The target is a possible transcriptional regulator of the TetR family, from Actinomycetes.

Target sequence: MTASPDEHEEAIRDRPHSRVSPARTRRNPALVQADILEVATAEFAEKGLSGASVNEIAEKTQTTKRMIYYYFGGKEGLYTAVLERNYKLIRELEHKVDLEHAEPVDALRLIAQLTFDHHDTHRAYVRLVSGENMMKGKYIRQSDEVAGLGMPVLAVLEDVLRRGQAAGVFRQDVEAIDVHMLINSVSLFRISNQYTFDALFQRDLAADELRSHLRTVIGDVAVRYVCI

Starting nanobody, numbered sequentially along the chain: QVQLQESGGGLVQPGGSLRLSCAASGRVSSRSSWSWFRQAPGKEREFVAVAGWSPGEKFYADSVQGRFTVSRDDAKNTVYLQMNSLKPEDTAVYYCAINRFLVYGPGEEYWGQGTQVTVSA

In silico complex, binder last:
Amino acid sequence: MTASPDEHEEAIRDRPHSRVSPARTRRNPALVQADILEVATAEFAEKGLSGASVNEIAEKTQTTKRMIYYYFGGKEGLYTAVLERNYKLIRELEHKVDLEHAEPVDALRLIAQLTFDHHDTHRAYVRLVSGENMMKGKYIRQSDEVAGLGMPVLAVLEDVLRRGQAAGVFRQDVEAIDVHMLINSVSLFRISNQYTFDALFQRDLAADELRSHLRTVIGDVAVRYVCI
Amino acid sequence: QVQLQESGGGLVQPGGSLRLSCAASGRVSSRSSWSWFRQAPGKEREFVAVAGWSPGEKFYADSVQGRFTVSRDDAKNTVYLQMNSLKPEDTAVYYCAINRFLVYGPGEEYWGQGTQVTVSA
Repeated sequence: MTASPDEHEEAIRDRPHSRVSPARTRRNPALVQADILEVATAEFAEKGLSGASVNEIAEKTQTTKRMIYYYFGGKEGLYTAVLERNYKLIRELEHKVDLEHAEPVDALRLIAQLTFDHHDTHRAYVRLVSGENMMKGKYIRQSDEVAGLGMPVLAVLEDVLRRGQAAGVFRQDVEAIDVHMLINSVSLFRISNQYTFDALFQRDLAADELRSHLRTVIGDVAVRYVCI
Repeated sequence: QVQLQESGGGLVQPGGSLRLSCAASGRVSSRSSWSWFRQAPGKEREFVAVAGWSPGEKFYADSVQGRFTVSRDDAKNTVYLQMNSLKPEDTAVYYCAINRFLVYGPGEEYWGQGTQVTVSA
């Protein structure tokens, strides 16, 4: 028996003659890489590193295993690129809001609620973080690309805390890193522990009807921890 | 800046073997893929093999599968291509390349100058 029919069929479907794409799209490496990363994000978030398949990712992106290996260095390289992309995306979203125009309490509440919103709309990120923690950070510890990504979000929190402390509304003995941890603990938990929490307490923390309530809760938690 | 130097090319009879080496000057991230390409006279450059990040992650063109083996030695900053059971159609200039994907920016791509492999009956 020759190679599997699926491998032959994919090569045929990937051939230039059978798939008419805009020349710019098929010839633009950046667009191909972005498509691979998008599909791989969903696959790794759902199946983890070990469960995901380079063959399946290639099929879904209308590319080849060869291109994935060339661009990303293989499955582990692709997984690492997915981690890096998703960490950078979340950190970029945190920088889009102008906090200079908000009072310190309002700014702190907004940071907490935006963190909630970012995780709610990017649940694949939360699942990737959970999976990477199960592997004890094996791949993220080795990444130069994510080193220092936390500094901008801490700088934003530090500025808000300083302004509120100067205004006499925040406690002097709070640190930005602890506030960040507290906010992320509440925000990440509703996605990362969704299924076990629902099984034990019959409460789906990720359900849409709870979203507004839990969004309010995370804001209250942050404010009550920090305010005098 | 990384510069790549291939070596080990030459003339060999059909059925023979050659081992190509490619040494990098300067520091190369362990997060790079190392590839071999080849270009026969009058033809476009074609992929031969890639060594990924993990020791077991390798991929080969169909035309060389089972005959060629790629390996990398990060301590020596070198990639190898062991070519066995050589055929006249393997005649080409062989190039090594390093590719590193970056989430932001164009990434890093470096090419060697090539080494000639000639398989003549």

All structures and binding outcomes here are predictions from modelled complexes, not measurements.

## Variant 1: position 104

Problem: With the starting nanobody as the reference, what does Y104→F in CDR3 do?

Solution: Predicted binding improves, and this variant becomes the reference. The tyrosine lay against target K88 and hydrogen bonded to E92. In a shifted pose, phenylalanine keeps K88 and trades E92 for E145 and L149, while binder V103 gains a backbone hydrogen bond to K88. Losing the hydroxyl may let the ring settle beside the leucine.

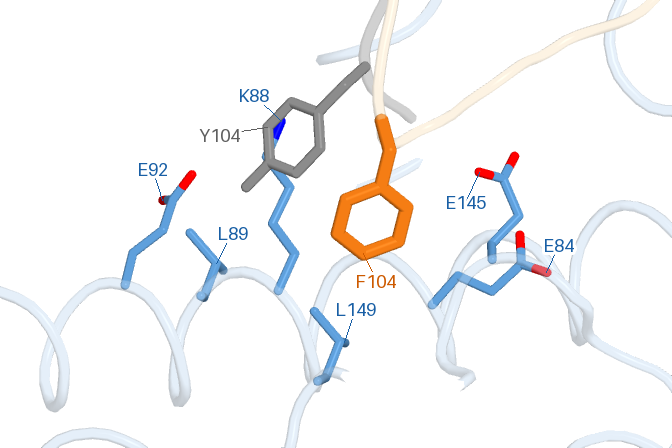
Y104→F near target K88, E92, E145 and L149, with the old side chain gray, the new one orange and target residues blue. Throughout, dashed lines are the polar contacts of just the one model drawn; some don't hold up in repeat predictions, and the text doesn't count them.

## Variant 2: positions 56, 101 and 102

Problem: How does G56→S + F101→L + L102→R, spanning CDR2 and CDR3, compare?

Solution: The modelled interaction gets weaker, so the reference stays. F101 touched target Q33, L37, F72 and A81, whereas leucine reaches only Q33 and F72. R102 forms a salt bridge with target E145, which L102 only grazed, and position 56 makes no lasting contact either way. An underfilled hydrophobic patch is a plausible cost, though the pose also moves.

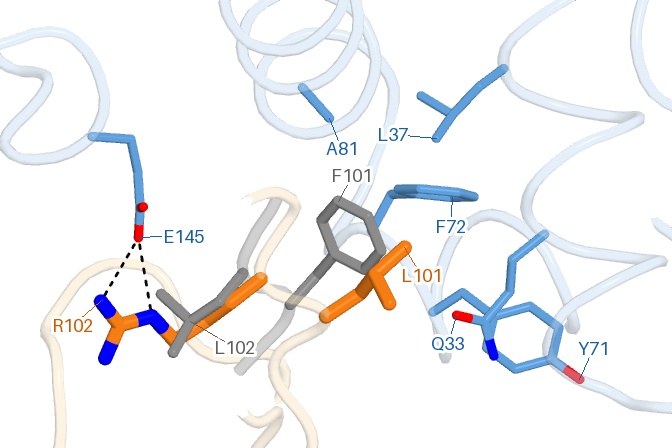
F101→L and L102→R with target Q33, L37, F72, A81 and E145.

## Variant 3: positions 99 and 104

Problem: What follows from N99→R + F104→L, both in CDR3?

Solution: The variant ranks far lower and is dropped. N99 rested on target Y70, and arginine adds Y71 and a hydrogen bond to Q33. However, L104 loses the ring's contact with target L149, and binder S35 leaves Y70. Either replacement could be responsible.

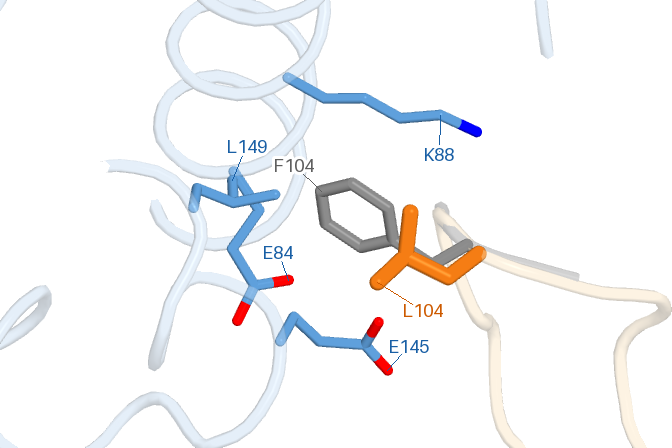
F104→L among target E84, K88, E145 and L149.

## Variant 4: positions 31, 56 and 99

Problem: How does the model treat R31→S + G56→S + N99→H, one replacement in each CDR?

Solution: It finds binding much less likely, and the reference holds. R31 had a salt bridge to target E84 and a hydrogen bond to the Q142 backbone, both lost with serine. H99 adds contact with target Y71, and S56 stays uninvolved. The pose shifts, costing binder V103 its hydrogen bond to K88. The missing charge pair is a reasonable suspect, but is not tested alone.

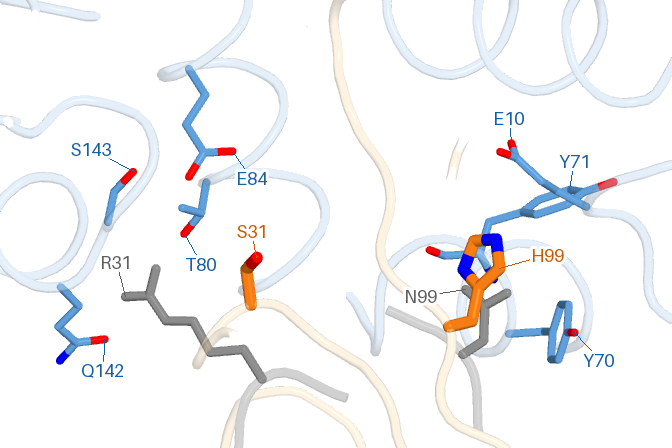
R31→S and N99→H with target Y70, Y71, E84 and Q142.

## Variant 5: positions 99 and 102

Problem: What is the effect of N99→Y + L102→R in CDR3?

Solution: The pair is predicted to stabilize the complex, and both enter the reference. Y99 extends beyond target Y70 to Y71 and hydrogen bonds to Q33. R102 pairs with target E145, and binder R100 with D144. Tyrosine plausibly suits this spot by laying a ring against aromatic neighbors while offering a polar tip, though the new salt bridges may share the credit.

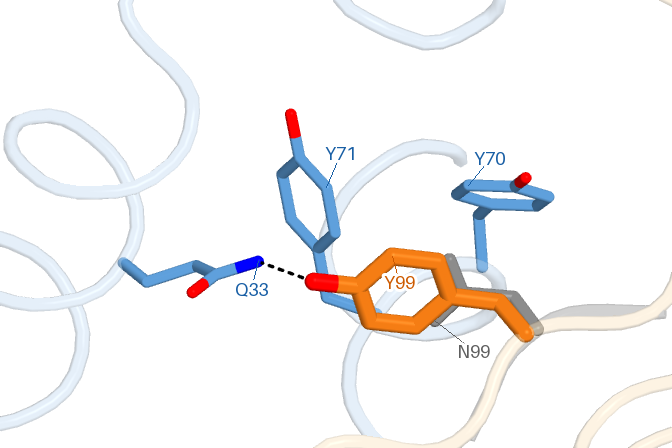
N99→Y beside target Q33, Y70 and Y71.

## Variant 6: position 58

Problem: Does K58→A in CDR2 make a difference?

Solution: Predicted binding is essentially unchanged, so K58 stays. Lysine and alanine alike only brush target Y69. Next door, binder E57 loses a hydrogen bond to the backbone of target E76 but also escapes its like charge, effects that may cancel.

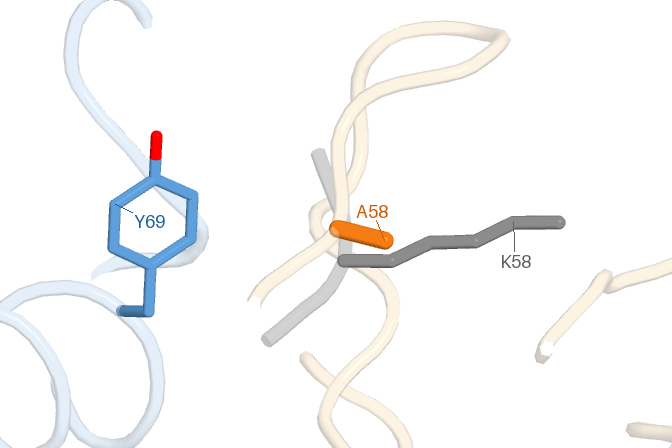
K58→A near target Y69.

## Variant 7: position 59

Problem: What happens with F59→Q in CDR2?

Solution: The ranking hardly moves, and the reference keeps F59. Glutamine lies against target K65, R66 and Y69 just as the ring did. These side chains mix nonpolar surface with polar ends, which may explain why either partner serves.

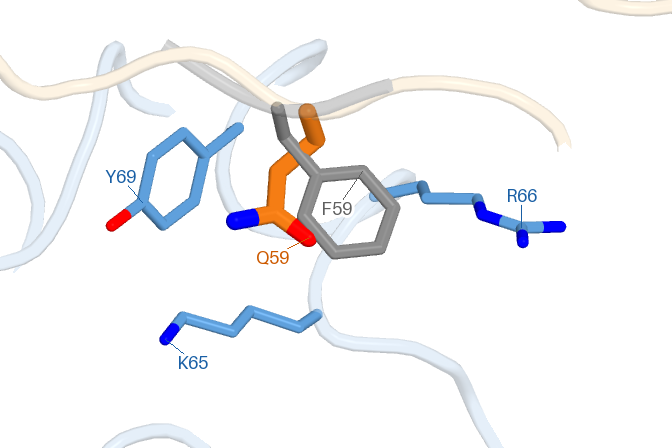
F59→Q with target K65, R66 and Y69.

## Variant 8: positions 101, 102 and 107

Problem: Where does F101→W + R102→F + G107→P, all in CDR3, rank?

Solution: It ranks higher and becomes the reference. W101 gives up target Q33 but keeps the hydrophobic L37, F72 and A81. F102 rests against target E145 in place of the salt bridge, binder V103 also reaches E145, and binder R100 loses D144. P107 has no lasting target contact, like the glycine before it. A broader ring at 101 or a stiffer loop could help, but neither is isolated.

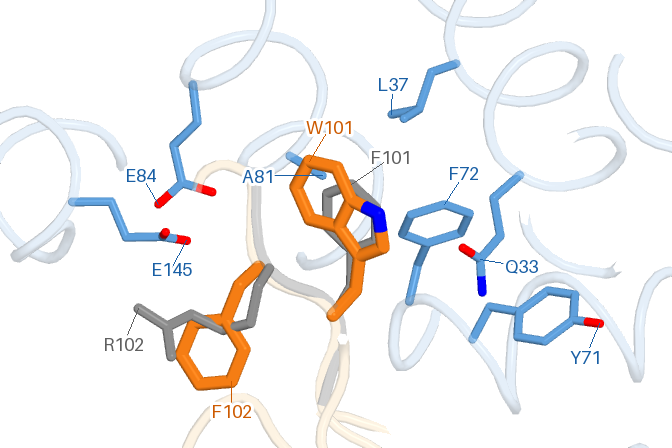
F101→W and R102→F with target Q33, L37, F72, A81 and E145.

## Variant 9: positions 57, 99 and 102

Problem: What comes of E57→R in CDR2 with Y99→G + F102→L in CDR3?

Solution: Predicted binding falls sharply, and the variant is set aside. The model cannot place it reliably, so its contacts are unknown. In the reference, E57 hydrogen bonds to the backbone of target K75 and E76, Y99 engages Q33, Y70 and Y71, and F102 touches E145. Reversing a charge while removing both rings may disturb too much at once.

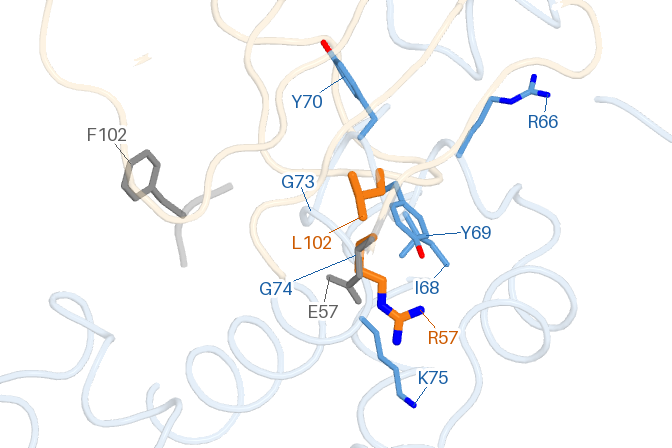
E57→R and F102→L laid onto the reference pose, with target Y69, Y70, G74 and K75 among the residues drawn.

## Variant 10: positions 53 and 104

Problem: How does W53→Y in CDR2 fare together with F104→Q in CDR3?

Solution: Predicted binding stays about level, and neither is adopted. In a shifted pose, Y53 keeps the backbone hydrogen bond to target G73, loses T80 and Y139, and gains a hydrogen bond to Q142. Q104 retains K88 but loses E145 and L149. Both positions may be tolerant, or a gain may mask a loss.

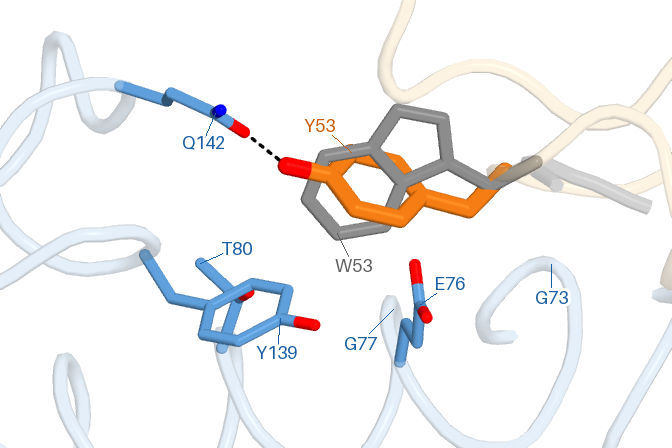
W53→Y among target G73, E76, G77, T80, Y139 and Q142.

## Variant 11: positions 31, 54 and 99

Problem: What does R31→K + S54→T + Y99→R do across the three CDRs?

Solution: It is predicted to destabilize the complex greatly, so the reference stands. The pose shifts, and K31 contacts target Q142 instead of T80 and E84, losing the salt bridge despite its charge. T54 lacks the serine's hydrogen bond to target E76. R99 still reaches Q33, Y70 and Y71, so touching those target residues does not by itself secure a good ranking.

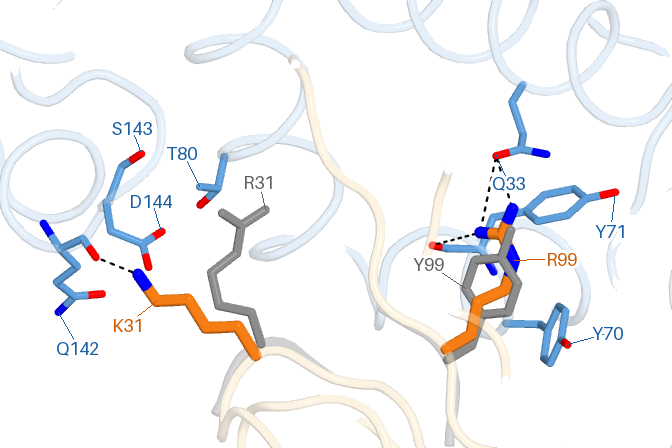
Y99→R and R31→K with target Q33, Y70, Y71, T80 and Q142.

## Variant 12: position 33

Problem: What does the extra methyl of S33→T in CDR1 bring?

Solution: The modelled interaction is about as strong as before, and S33 remains. Threonine preserves the hydrogen bond to the backbone of target Y70, probably because it too has a short reach and a hydroxyl. Binder W53 loses its backbone bond to G73 without evident penalty.

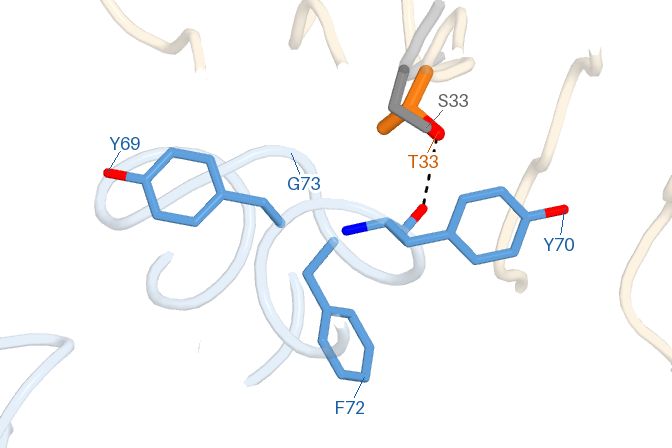
S33→T near target Y69, Y70, F72 and G73.

## Variant 13: positions 103 and 109

Problem: How does V103→R + E109→Y in CDR3 turn out?

Solution: By the model, it is far less likely to bind, and it is not kept. No dependable pose emerges. In the reference, V103 nestles among target E84, R85, K88 and E145, and E109 hydrogen bonds to Y70. Arginine might crowd the valine's site, or tyrosine might disrupt that bond.

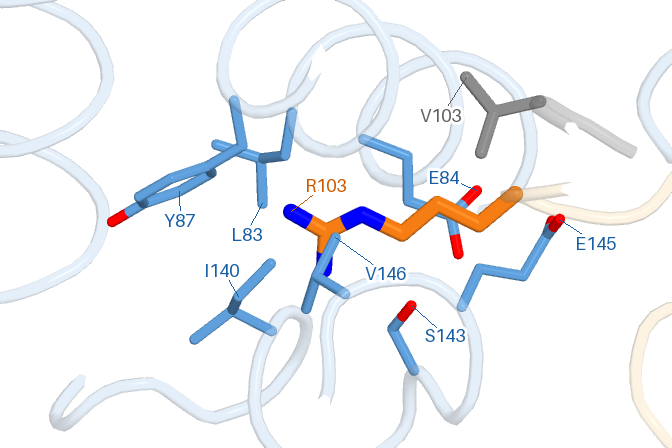
V103→R laid onto the reference pose, with target L83, E84, Y87 and E145.

## Variant 14: positions 33, 57 and 99

Problem: What results from S33→Y + E57→D + Y99→F, one in each CDR?

Solution: Predicted binding is greatly reduced, leaving the reference in place. Y33 adds backbone hydrogen bonds to target Y71 and F72, but the pose moves. The shorter D57 loses its bonds to the K75 and E76 backbone and sits near E76's negative charge. F99 only skims target Y70, and binder S54 loses E76. The bulky Y33 may gain its contacts by displacing its neighbors.

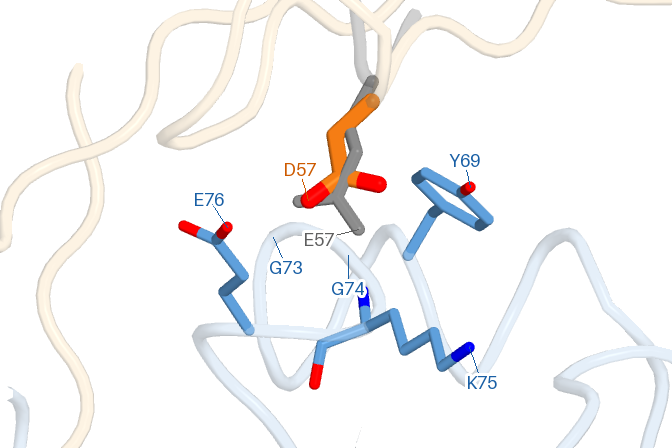
E57→D with target Y69, G74, K75 and E76.

## Variant 15: position 104

Problem: What does F104→Y, restoring the starting CDR3 residue, do in this reference?

Solution: It ranks about the same, so F104 stays. Tyrosine now keeps target K88, L149 and the backbone hydrogen bond to E145, rather than returning to E92. The earlier advantage of phenylalanine therefore seems to depend on the surrounding loop.

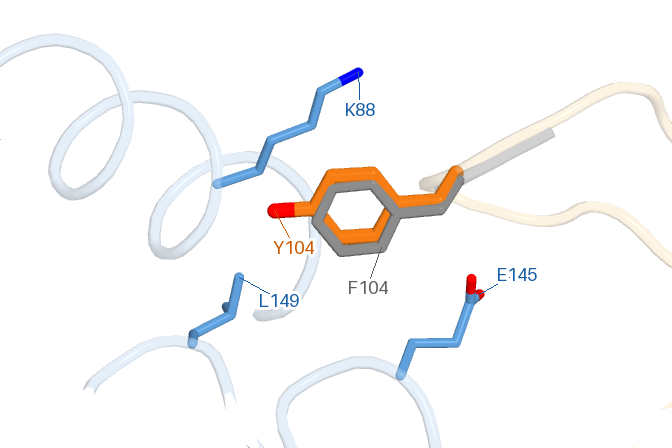
F104→Y beside target K88, E145 and L149.

## Variant 16: positions 59 and 99

Problem: What is predicted for F59→I in CDR2 combined with Y99→F in CDR3?

Solution: The modelled interaction gets much weaker, and neither is carried forward. I59 still touches target K65, R66 and Y69. F99 keeps Y70 and Y71 but cannot hydrogen bond to Q33, and binder W53 loses contact with E76. Since position 59 tolerated glutamine, the missing hydroxyl is the likelier cause, although the branched isoleucine is not ruled out.

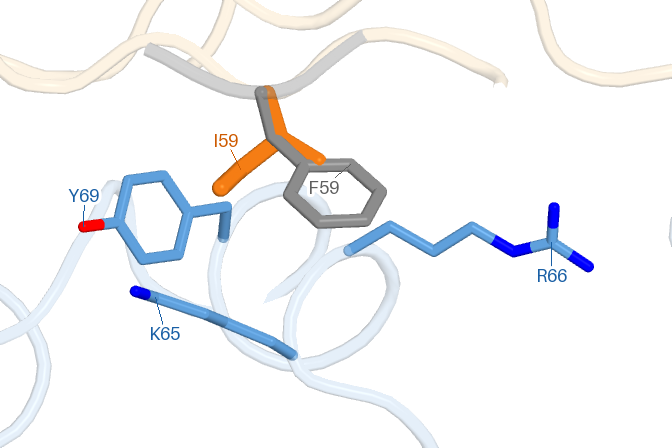
F59→I with target K65, R66 and Y69.

## The resulting design

Variant 8 is the best overall, ranking far above the start with a confidently predicted interface. It carries N99→Y + F101→W + L102→F + Y104→F + G107→P, all in CDR3.

Final sequence: QVQLQESGGGLVQPGGSLRLSCAASGRVSSRSSWSWFRQAPGKEREFVAVAGWSPGEKFYADSVQGRFTVSRDDAKNTVYLQMNSLKPEDTAVYYCAIYRWFVFGPPEEYWGQGTQVTVSA

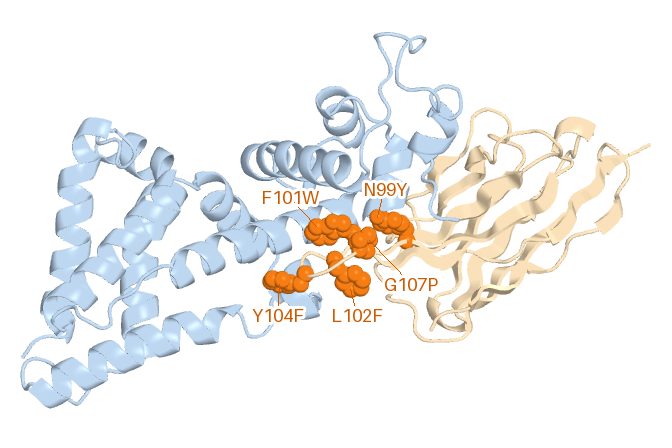
The whole final complex, with the target pale blue, the binder pale orange and side chains that differ from the start as orange spheres.

## What the predictions favor

In CDR3, the predictions favor tyrosine at 99, with its ring against target Y70 and Y71 and its hydroxyl at Q33. They favor a large aromatic at 101 for target L37, F72 and A81, and the compact valine at 103. Phenylalanine at 102 and proline at 107 belong to the best combination, though their separate contributions are unknown. Either phenylalanine or tyrosine suits 104, beside target K88 and L149.

Around this loop, the higher-ranking designs keep binder R31 for target E84, S54 for E76, E57 for the backbone of K75 and E76, and E109 for Y70. Binder S35, F37, F47 and V50 cover target R66, Y69 and Y70. Position 33 accepts serine or threonine, 58 accepts alanine, and 59 accepts glutamine.

The predictions caution against swapping Y99 for arginine, phenylalanine or glycine, shrinking 101, enlarging 33 or 103, and disturbing the polar contacts of 31, 54, 57 and 109, even with similar residues. These warnings come from combined replacements, so they mark likely risks rather than individual causes.